# Minibinder design against Bordetella ureidoglycolate hydrolase

Target, ureidoglycolate hydrolase from Bordetella (possibly a single domain): MALRHIVVRPEAGDIQLEPYGVVFPVTPGDERIPVPLGTDISARGAFTATVIRARAWRAASPLNGLERHPYSVQAFVPLGASRLVVVAAPPGPAPSRLDQLAAIHVPAGWGIAYHPGVWHTGLMGDGMEAALVSMVRRLPDGSDTEFATLPFQIELDPIAN

Starting binder, 64 residues: MEIEDYLELIIDEDDNVFVLSIEYDDDGNIISVAILYYDEDDNAFYIRTLDEEKIVEFYDEYLR

In silico complex, binder last:
């Protein structure tokens, strides 16, 4: 299985994560903000919120596994000053080429929400392990999780590696 | 009760409340806390920043 390299992009600027999802602040101003979990799988299924630990991206490489939730948003909120790297592909057929993937920095202070059907690897910490809360609404029969395997492994590189 | 005591009670009473970050002043006193919590009436998770007064109000309204 071939090994392919993908360079982690600088943070997304004003944080346009299209087509993969949206980012949202985790320290709002005076008013509360909703986590953008607004999918209508008819409001069925219970929300699951779970604290997870994510390995630093250098320790998590190489990768070839992908996951998606076709019918729900999945959101992640970092704890403390955790910073993340995400690797994603748009909704649709499972990706089969490197140019269908993006590796993106998410700076401290921001959460992310993948649109339904977005393919992604496991989340990774930037520079060090990260802790975060994962939130997803699941169908009662468990049918809202799909897996795929890339026809190659990816290794994430900073610019000079 | 101190602010730390209210925070412990909030976290202990509800599995769907998470402390995201705490802001301290230069002396190490808590001045605000960001929390993630679930609202059953809305069926939604929210993020909210609570100063000292609002932490107490949150405890009184959310957990009573």
């Amino acid at each position: 299985m071939a090994l392919r390299h993908i360079v982690v992009r600088p943070e997304a600027g004003d944080i346009q994560l299209e087509p993969y999802g949206v980012v949202f602040p985790v320290t709002p101003g005076d008013e509360r903000i909703p986590v953008p979990l607004g999918t209508d799988i008819s409001a069925r299924g219970a929300f699951t919120a779970t604290v997870i630990r994510a390995r630093a991206w250098r320790a998590a490489s190489p990768l070839n596994g992908l996951e998606r939730h076709p019918y729900s948003v999945q959101a992640f909120v970092p704890l403390g000053a955790s910073r993340l790297v995400v690797v994603a592909a748009p909704p649709g057929p499972a990706p089969s080429r490197l140019d269908q993937l993006a590796a993106i920095h998410v700076p401290a202070g921001w959460g992310i929400a993948y649109h339904p059907g977005v393919w992604h690897t496991g989340l990774m910490g930037d520079g060090m392990e990260a802790a975060l809360v994962s939130m997803v609404r699941r169908l009662p029969d468990g049918s809202d999780t799909e897996f795929a395997t890339l026809p190659f492994q990816i290794e994430l590189d900073p610019i000079a590696n | 009760m101190e602010i730390e005591d209210y925070l412990e009670l909030i976290i202990d009473e509800d599995d769907n409340v998470f402390v995201l970050s705490i802001e301290y002043d230069d002396d190490g006193n808590i001045i605000s806390v960001a929390i993630l919590y679930y609202d059953e009436d809305d069926n939604a998770f929210y993020i909210r920043t609570l100063d000292e007064e609002k932490i107490v109000e949150f405890y009184d309204e959310y957990l009573r």

The target site combined a largely hydrophobic strand surface, including F47, A49, V51, V77, V133 and M135, with a loop running from V26 to L37 and carrying R32. The binder's third strand paired with that loop through backbone hydrogen bonds, from binder F45 to target V35 and from binder I47 to target I33. Binder F18, L20 and L36 lay against the strand surface, while binder Y37, D39 and D42 made polar contacts with target R32.

All structures and binding outcomes here were computed, not measured. Every replacement was in the binder, and each round was built on and compared with the best design so far, the parent sequence.

## 1. A44N/Y46F

With A44N/Y46F, computed binding went up. Binder A44 had made no steady contact, whereas N44 hydrogen-bonded to the backbone of target V35. F46 kept the tyrosine's contacts with target R32 and P34 but not I33. The added bond may have reinforced the strand pairing, although neither replacement was tested alone. Both were carried forward.

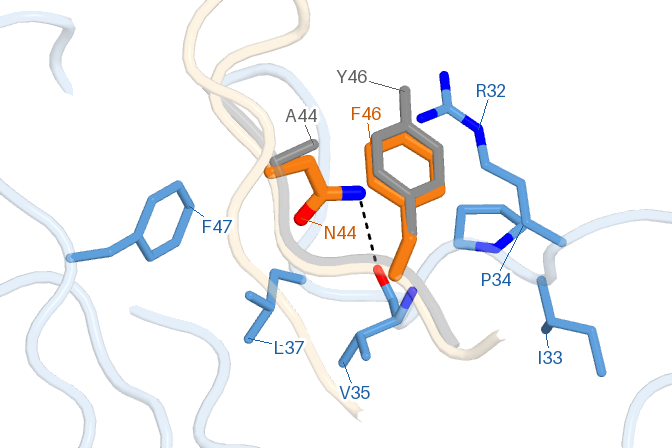
Binder Y46F and A44N near target R32, P34 and V35, with old side chains gray, new ones orange and target residues blue. Throughout, dashed lines are the polar contacts of just the one model drawn; a bond that most other predictions lack is treated as absent in the text.

## 2. L36P/Y38F/N44L

L36P/Y38F/N44L scored far below the parent sequence, and the complex could not be modelled reliably. In the parent, binder L36 had rested on target V133 and M135, and binder Y38 on target F47. Proline lacks a backbone NH and may have disrupted the second strand, while leucine could not supply asparagine's side-chain hydrogen bonding.

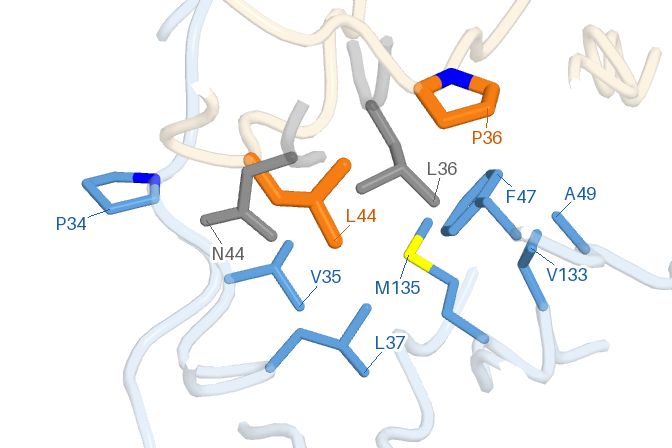
N44L and L36P near target V35, V133 and M135.

## 3. L36F/D42N

L36F/D42N was computed to be strongly unfavorable, leaving the binder's placement uncertain. Phenylalanine may have fitted poorly where leucine met target V133 and M135. Neutral asparagine also could not reproduce the salt bridge from binder D42 to target R32.

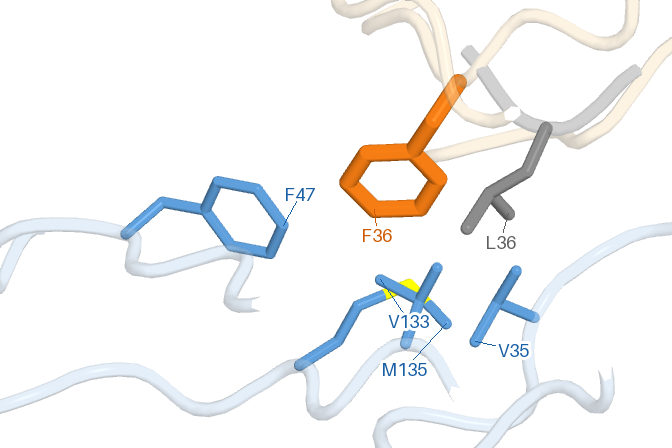
L36F near target V133 and M135.

## 4. F18L/D39G/D42K

Computed binding fell steeply with F18L/D39G/D42K, and no dependable arrangement emerged. Both binder aspartates that had paired with target R32 were gone, one exchanged for a potentially repulsive lysine. The binder also lost the aromatic ring that had covered target A49, V51 and V133.

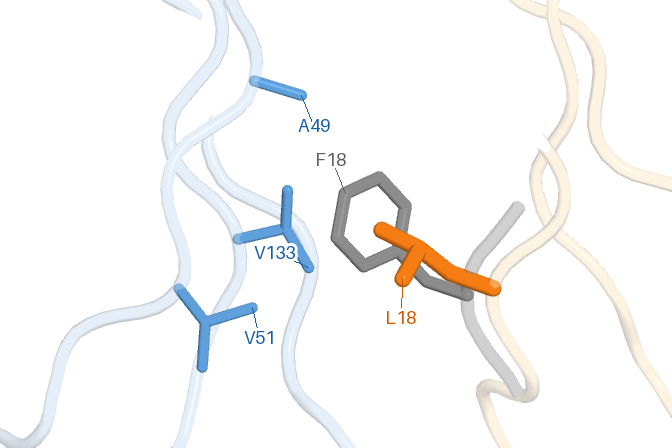
F18L near target A49, V51 and V133.

## 5. N16Q/V19A/F46M

N16Q/V19A/F46M was far inferior by the score, with no trustworthy model of the complex. Binder N16 and V19 had only grazed target A49 and L79, respectively. Flexible methionine may have been a poor substitute for the flat ring against target R32 and P34, though V19A could also have weakened the binder's fold.

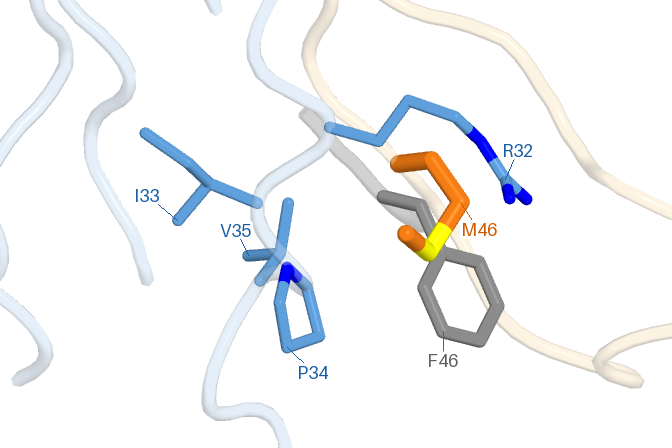
F46M near target R32 and P34.

## 6. L36E/D39K/F46M

L36E/D39K/F46M scored far below the parent sequence, and its position on the target was unresolved. In the parent's geometry, binder E36 would put a charge against hydrophobic target V133 and M135, and binder K39 would face the like charge of target R32. The ring at binder position 46 was missing too.

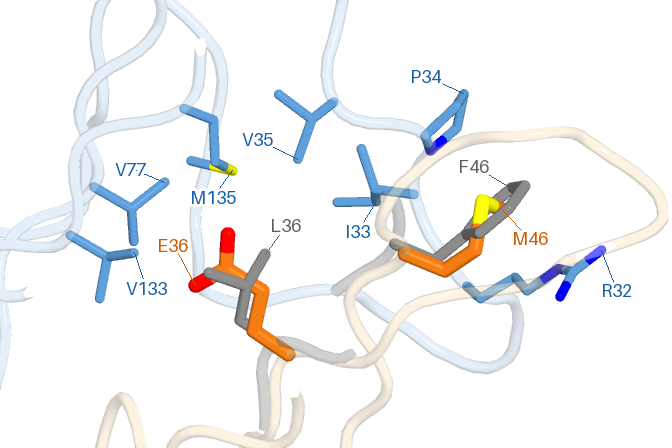
L36E and F46M, laid onto the earlier design's pose, near target R32, P34, V133 and M135.

## 7. N43H/F45A/I47A

For N43H/F45A/I47A, computed binding went down sharply. Both alanines kept their backbone hydrogen bonds, but binder A45 no longer reached target L37, F47, A49 or M135, and binder A47 lost target F24 and V35. Binder H43 remained peripheral, and the bond from binder N44 disappeared. Strand pairing apparently needed the support of large hydrophobic side chains.

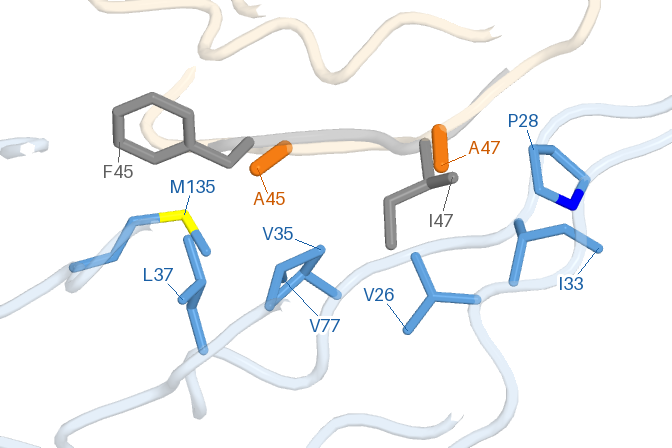
F45A and I47A near target V26, P28, V35, L37 and M135.

## 8. E4K/T49K/L63F

E4K/T49K/L63F scored above the parent sequence. Binder T49 had only brushed target P28, whereas K49 lay against it, plausibly using its long aliphatic stem. Binder A34 also gained contact with that proline, while binder I47 lost target F24 and V35. The helix replacements had no steady target contact, but could have contributed indirectly. All three were carried forward.

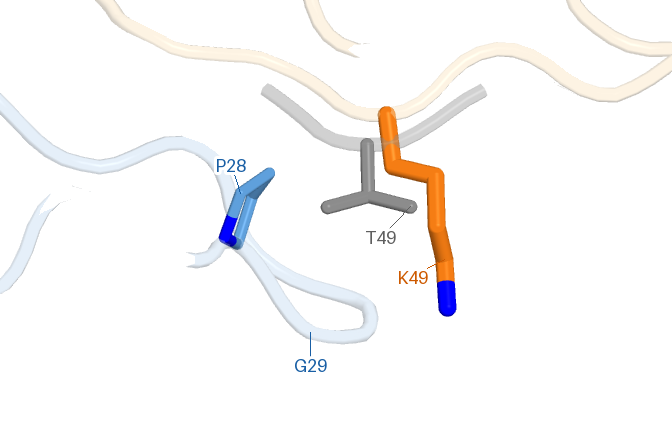
T49K near target P28 and G29.

## 9. L20Y/D42E/K49W

L20Y/D42E/K49W was computed to be unfavorable. Binder Y20 added contacts with target V26 and P78 and a hydrogen bond to the G109 backbone, and binder W49 added target T27. However, binder E42 lost the salt bridge to target R32 despite keeping its charge, and binder A34 and I47 left target P28. These losses may have outweighed the gains.

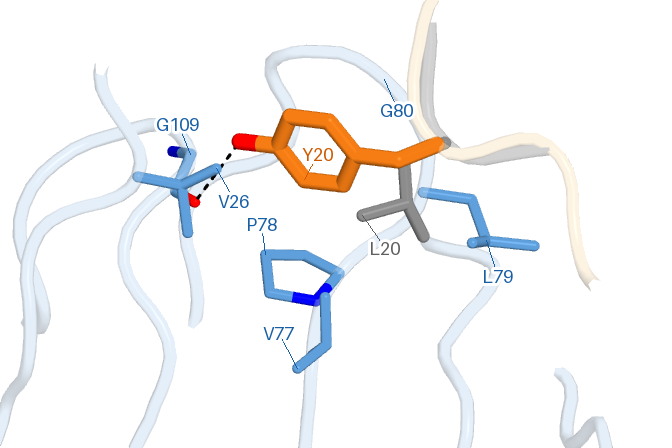
L20Y near target V26, V77, P78 and G109.

## 10. L20A/I47R

By the score, L20A/I47R was far inferior. Binder A20 kept its backbone bond to target G80 but lost target V77. Binder R47 also left V77, although it contacted more of the target loop and hydrogen-bonded to the backbone of P25 and P34. Uncovering the valine and placing a charge among hydrophobic residues may have cost more than those bonds returned.

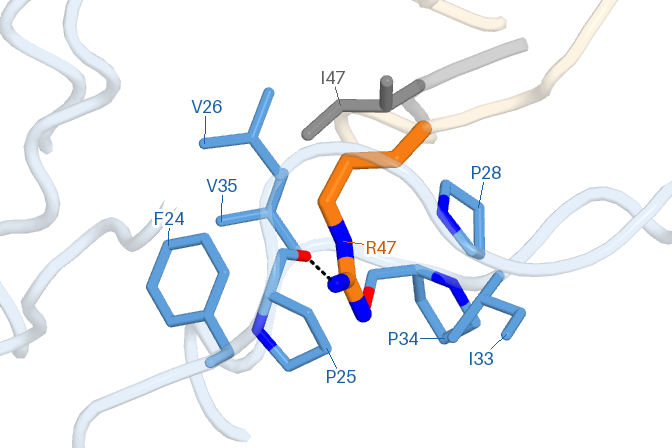
I47R near target F24, P25, V26 and P34.

## 11. F45L/I47L

Computed binding dropped markedly with F45L/I47L. Binder L45 still met target F47 and M135 but lost side-chain contact with V35, L37 and A49. Binder L47 kept target P28 but lost V26 and V77, and binder L20 came away from target V77 and G80. Shape seemed to matter here as well as hydrophobicity.

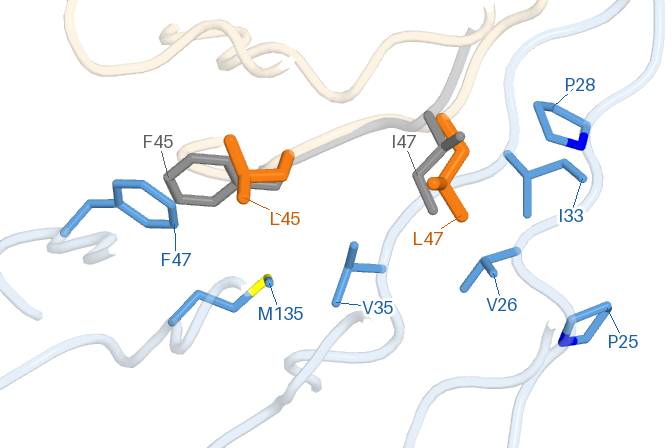
F45L and I47L near target V26, P28, F47 and M135.

## 12. E13K/N16L/Y62H

E13K/N16L/Y62H was superior by the score. Binder L16 only skimmed target A49, as asparagine had, and the two helix positions made no steady target contact. Binder L36 gained target V77, but the contacts did not clearly explain the improvement. This variant became the parent sequence.

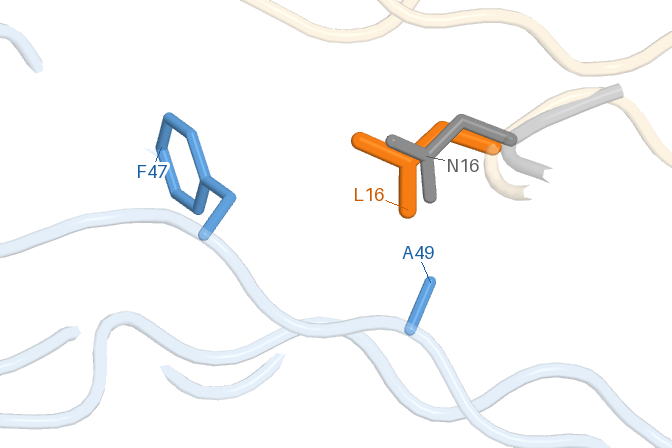
N16L near target F47 and A49.

## 13. I11H/D27N/E57K

I11H/D27N/E57K scored below the parent sequence. None of these positions touched the target steadily, before or after, although binder L36 lost target V77. An indirect effect on the binder's fold was possible, but the cause remained unclear.

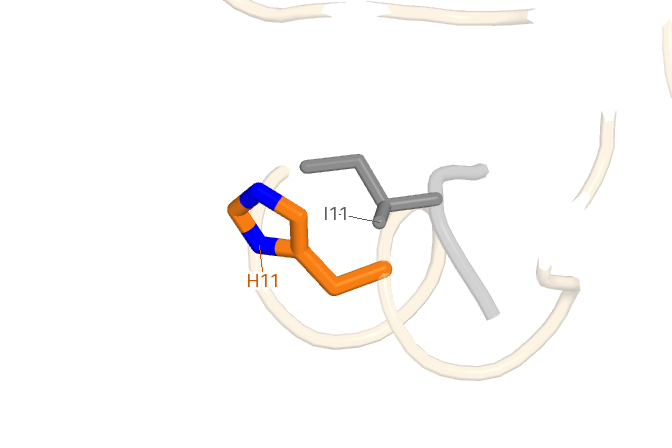
I11H, with no target residue close enough to be drawn.

## 14. E8D/R48E/E52K

With E8D/R48E/E52K, computed binding was essentially unchanged. Binder E48 lay against target R32 as arginine had, without forming a salt bridge, so an opposite charge nearby was evidently no guarantee of pairing. The helix replacements made no steady contact, and binder K54 gained a hydrogen bond to the backbone of target D30. The parent sequence was retained.

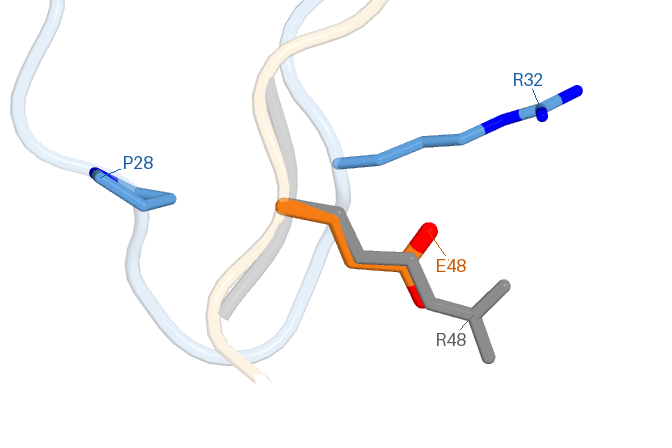
R48E near target P28 and R32.

## 15. D42M/F45L/K54E

D42M/F45L/K54E lowered computed binding. Binder M42 gave up the salt bridge to target R32, L45 again covered less than phenylalanine, and E54 lost a faint contact with target D30. New contacts from binder Y6, L7 and N43 apparently did not compensate. The decline was milder than in round 11, suggesting that I47L had added to that earlier loss.

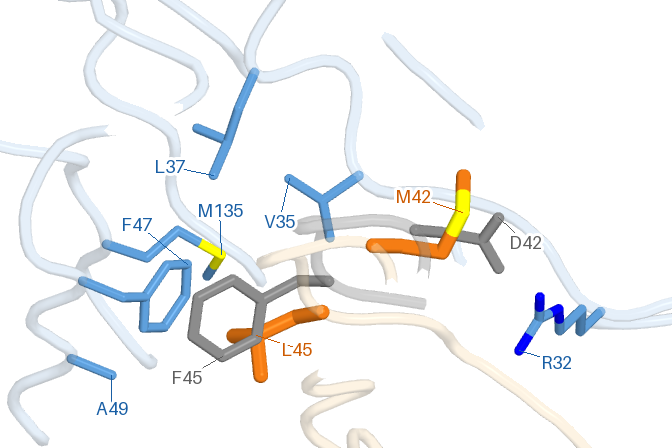
F45L and D42M near target R32, V35, F47 and M135.

## 16. L20A/N44W

L20A/N44W was computed to be highly unfavorable. Binder W44 still hydrogen-bonded to the backbone of target V35 and added contacts with target P34 and L37. Yet binder A20 and I47 both lost target V77, and binder Y38 lost target F47. As in round 10, exposing that valine was a plausible cause, though the tryptophan may have shared responsibility.

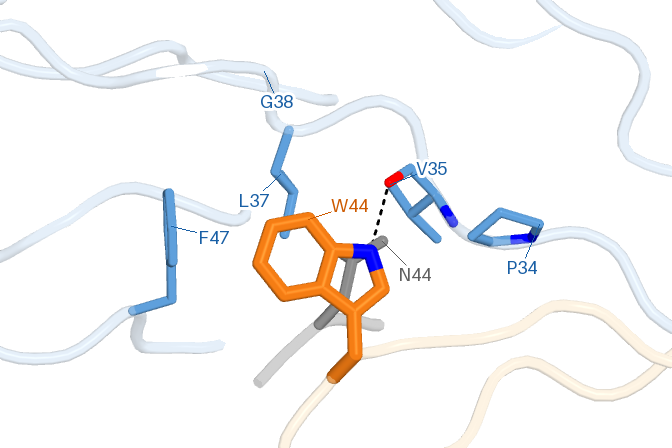
N44W near target P34, V35 and L37.

## 17. L36I/F46S

L36I/F46S scored far below the parent sequence. Binder I36 met the same target residues as leucine: V77, V133 and M135. Binder S46 exchanged the ring's contacts with target R32 and P34 for a hydrogen bond to R32, while binder Y37 lost its own bond to that arginine. The missing ring seemed the likelier cause, although a subtler misfit of isoleucine could not be excluded.

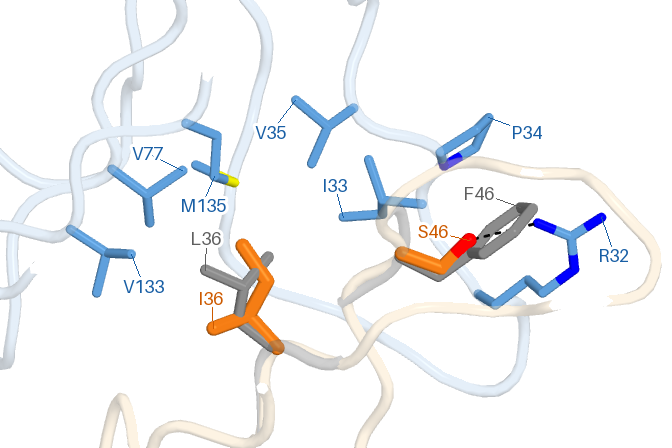
L36I and F46S near target R32, P34, V133 and M135.

## 18. L36K/Y37I/N43S

Computed binding went down greatly with L36K/Y37I/N43S, and the binder could not be placed with confidence. Binder K36 would bring a charge to target V77, V133 and M135, and binder I37 lacked a hydroxyl for bonding to target R32. Binder N43 had only lightly touched target F47 and R137, so its replacement seemed a less likely cause.

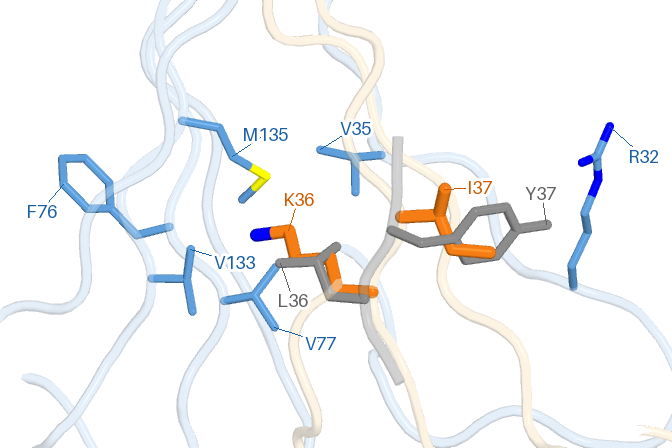
L36K and Y37I, laid onto the earlier design's pose, near target R32, V77, V133 and M135.

## The final design and the target's preferences

The best design came from round 12 and carried E4K/E13K/N16L/A44N/Y46F/T49K/Y62H/L63F. It scored far above the start, with a confidently predicted interface.

Final binder: MEIKDYLELIIDKDDLVFVLSIEYDDDGNIISVAILYYDEDDNNFFIRKLDEEKIVEFYDEHFR

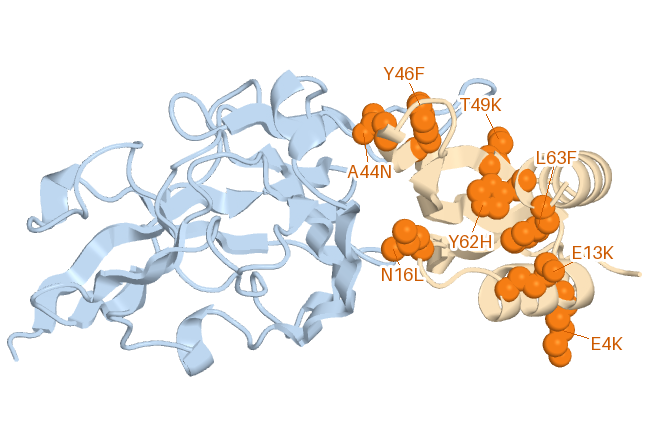
The final complex, with the target pale blue, the binder pale orange and side chains that differ from the start shown as orange spheres.

Because replacements always came in groups, preferences at single positions remained inferences. The predictions favored a binder strand paired with target I33 and V35 and supported by well-fitted hydrophobic side chains. Binder F45 spanned target V35, L37, F47, A49 and M135, while binder I47 met target V26, P28 and V77. Binder F18, L20 and L36 covered the target's strand surface, and binder Y38 rested on target F47.

Along the target loop, the predictions favored an aromatic ring at binder position 46 against R32 and P34, with binder Y37, D39 and D42 supplying polar partners for R32. Binder N44 bonding to the target backbone and binder K49 against target P28 both accompanied computed gains.

The predictions argued against shrinking the hydrophobic anchors, placing charges at binder positions 36 or 47, and removing the aspartates beside target R32. Even conservative exchanges at these positions appeared only in lower-scoring designs, and new contacts elsewhere did not rescue variants that disturbed this core.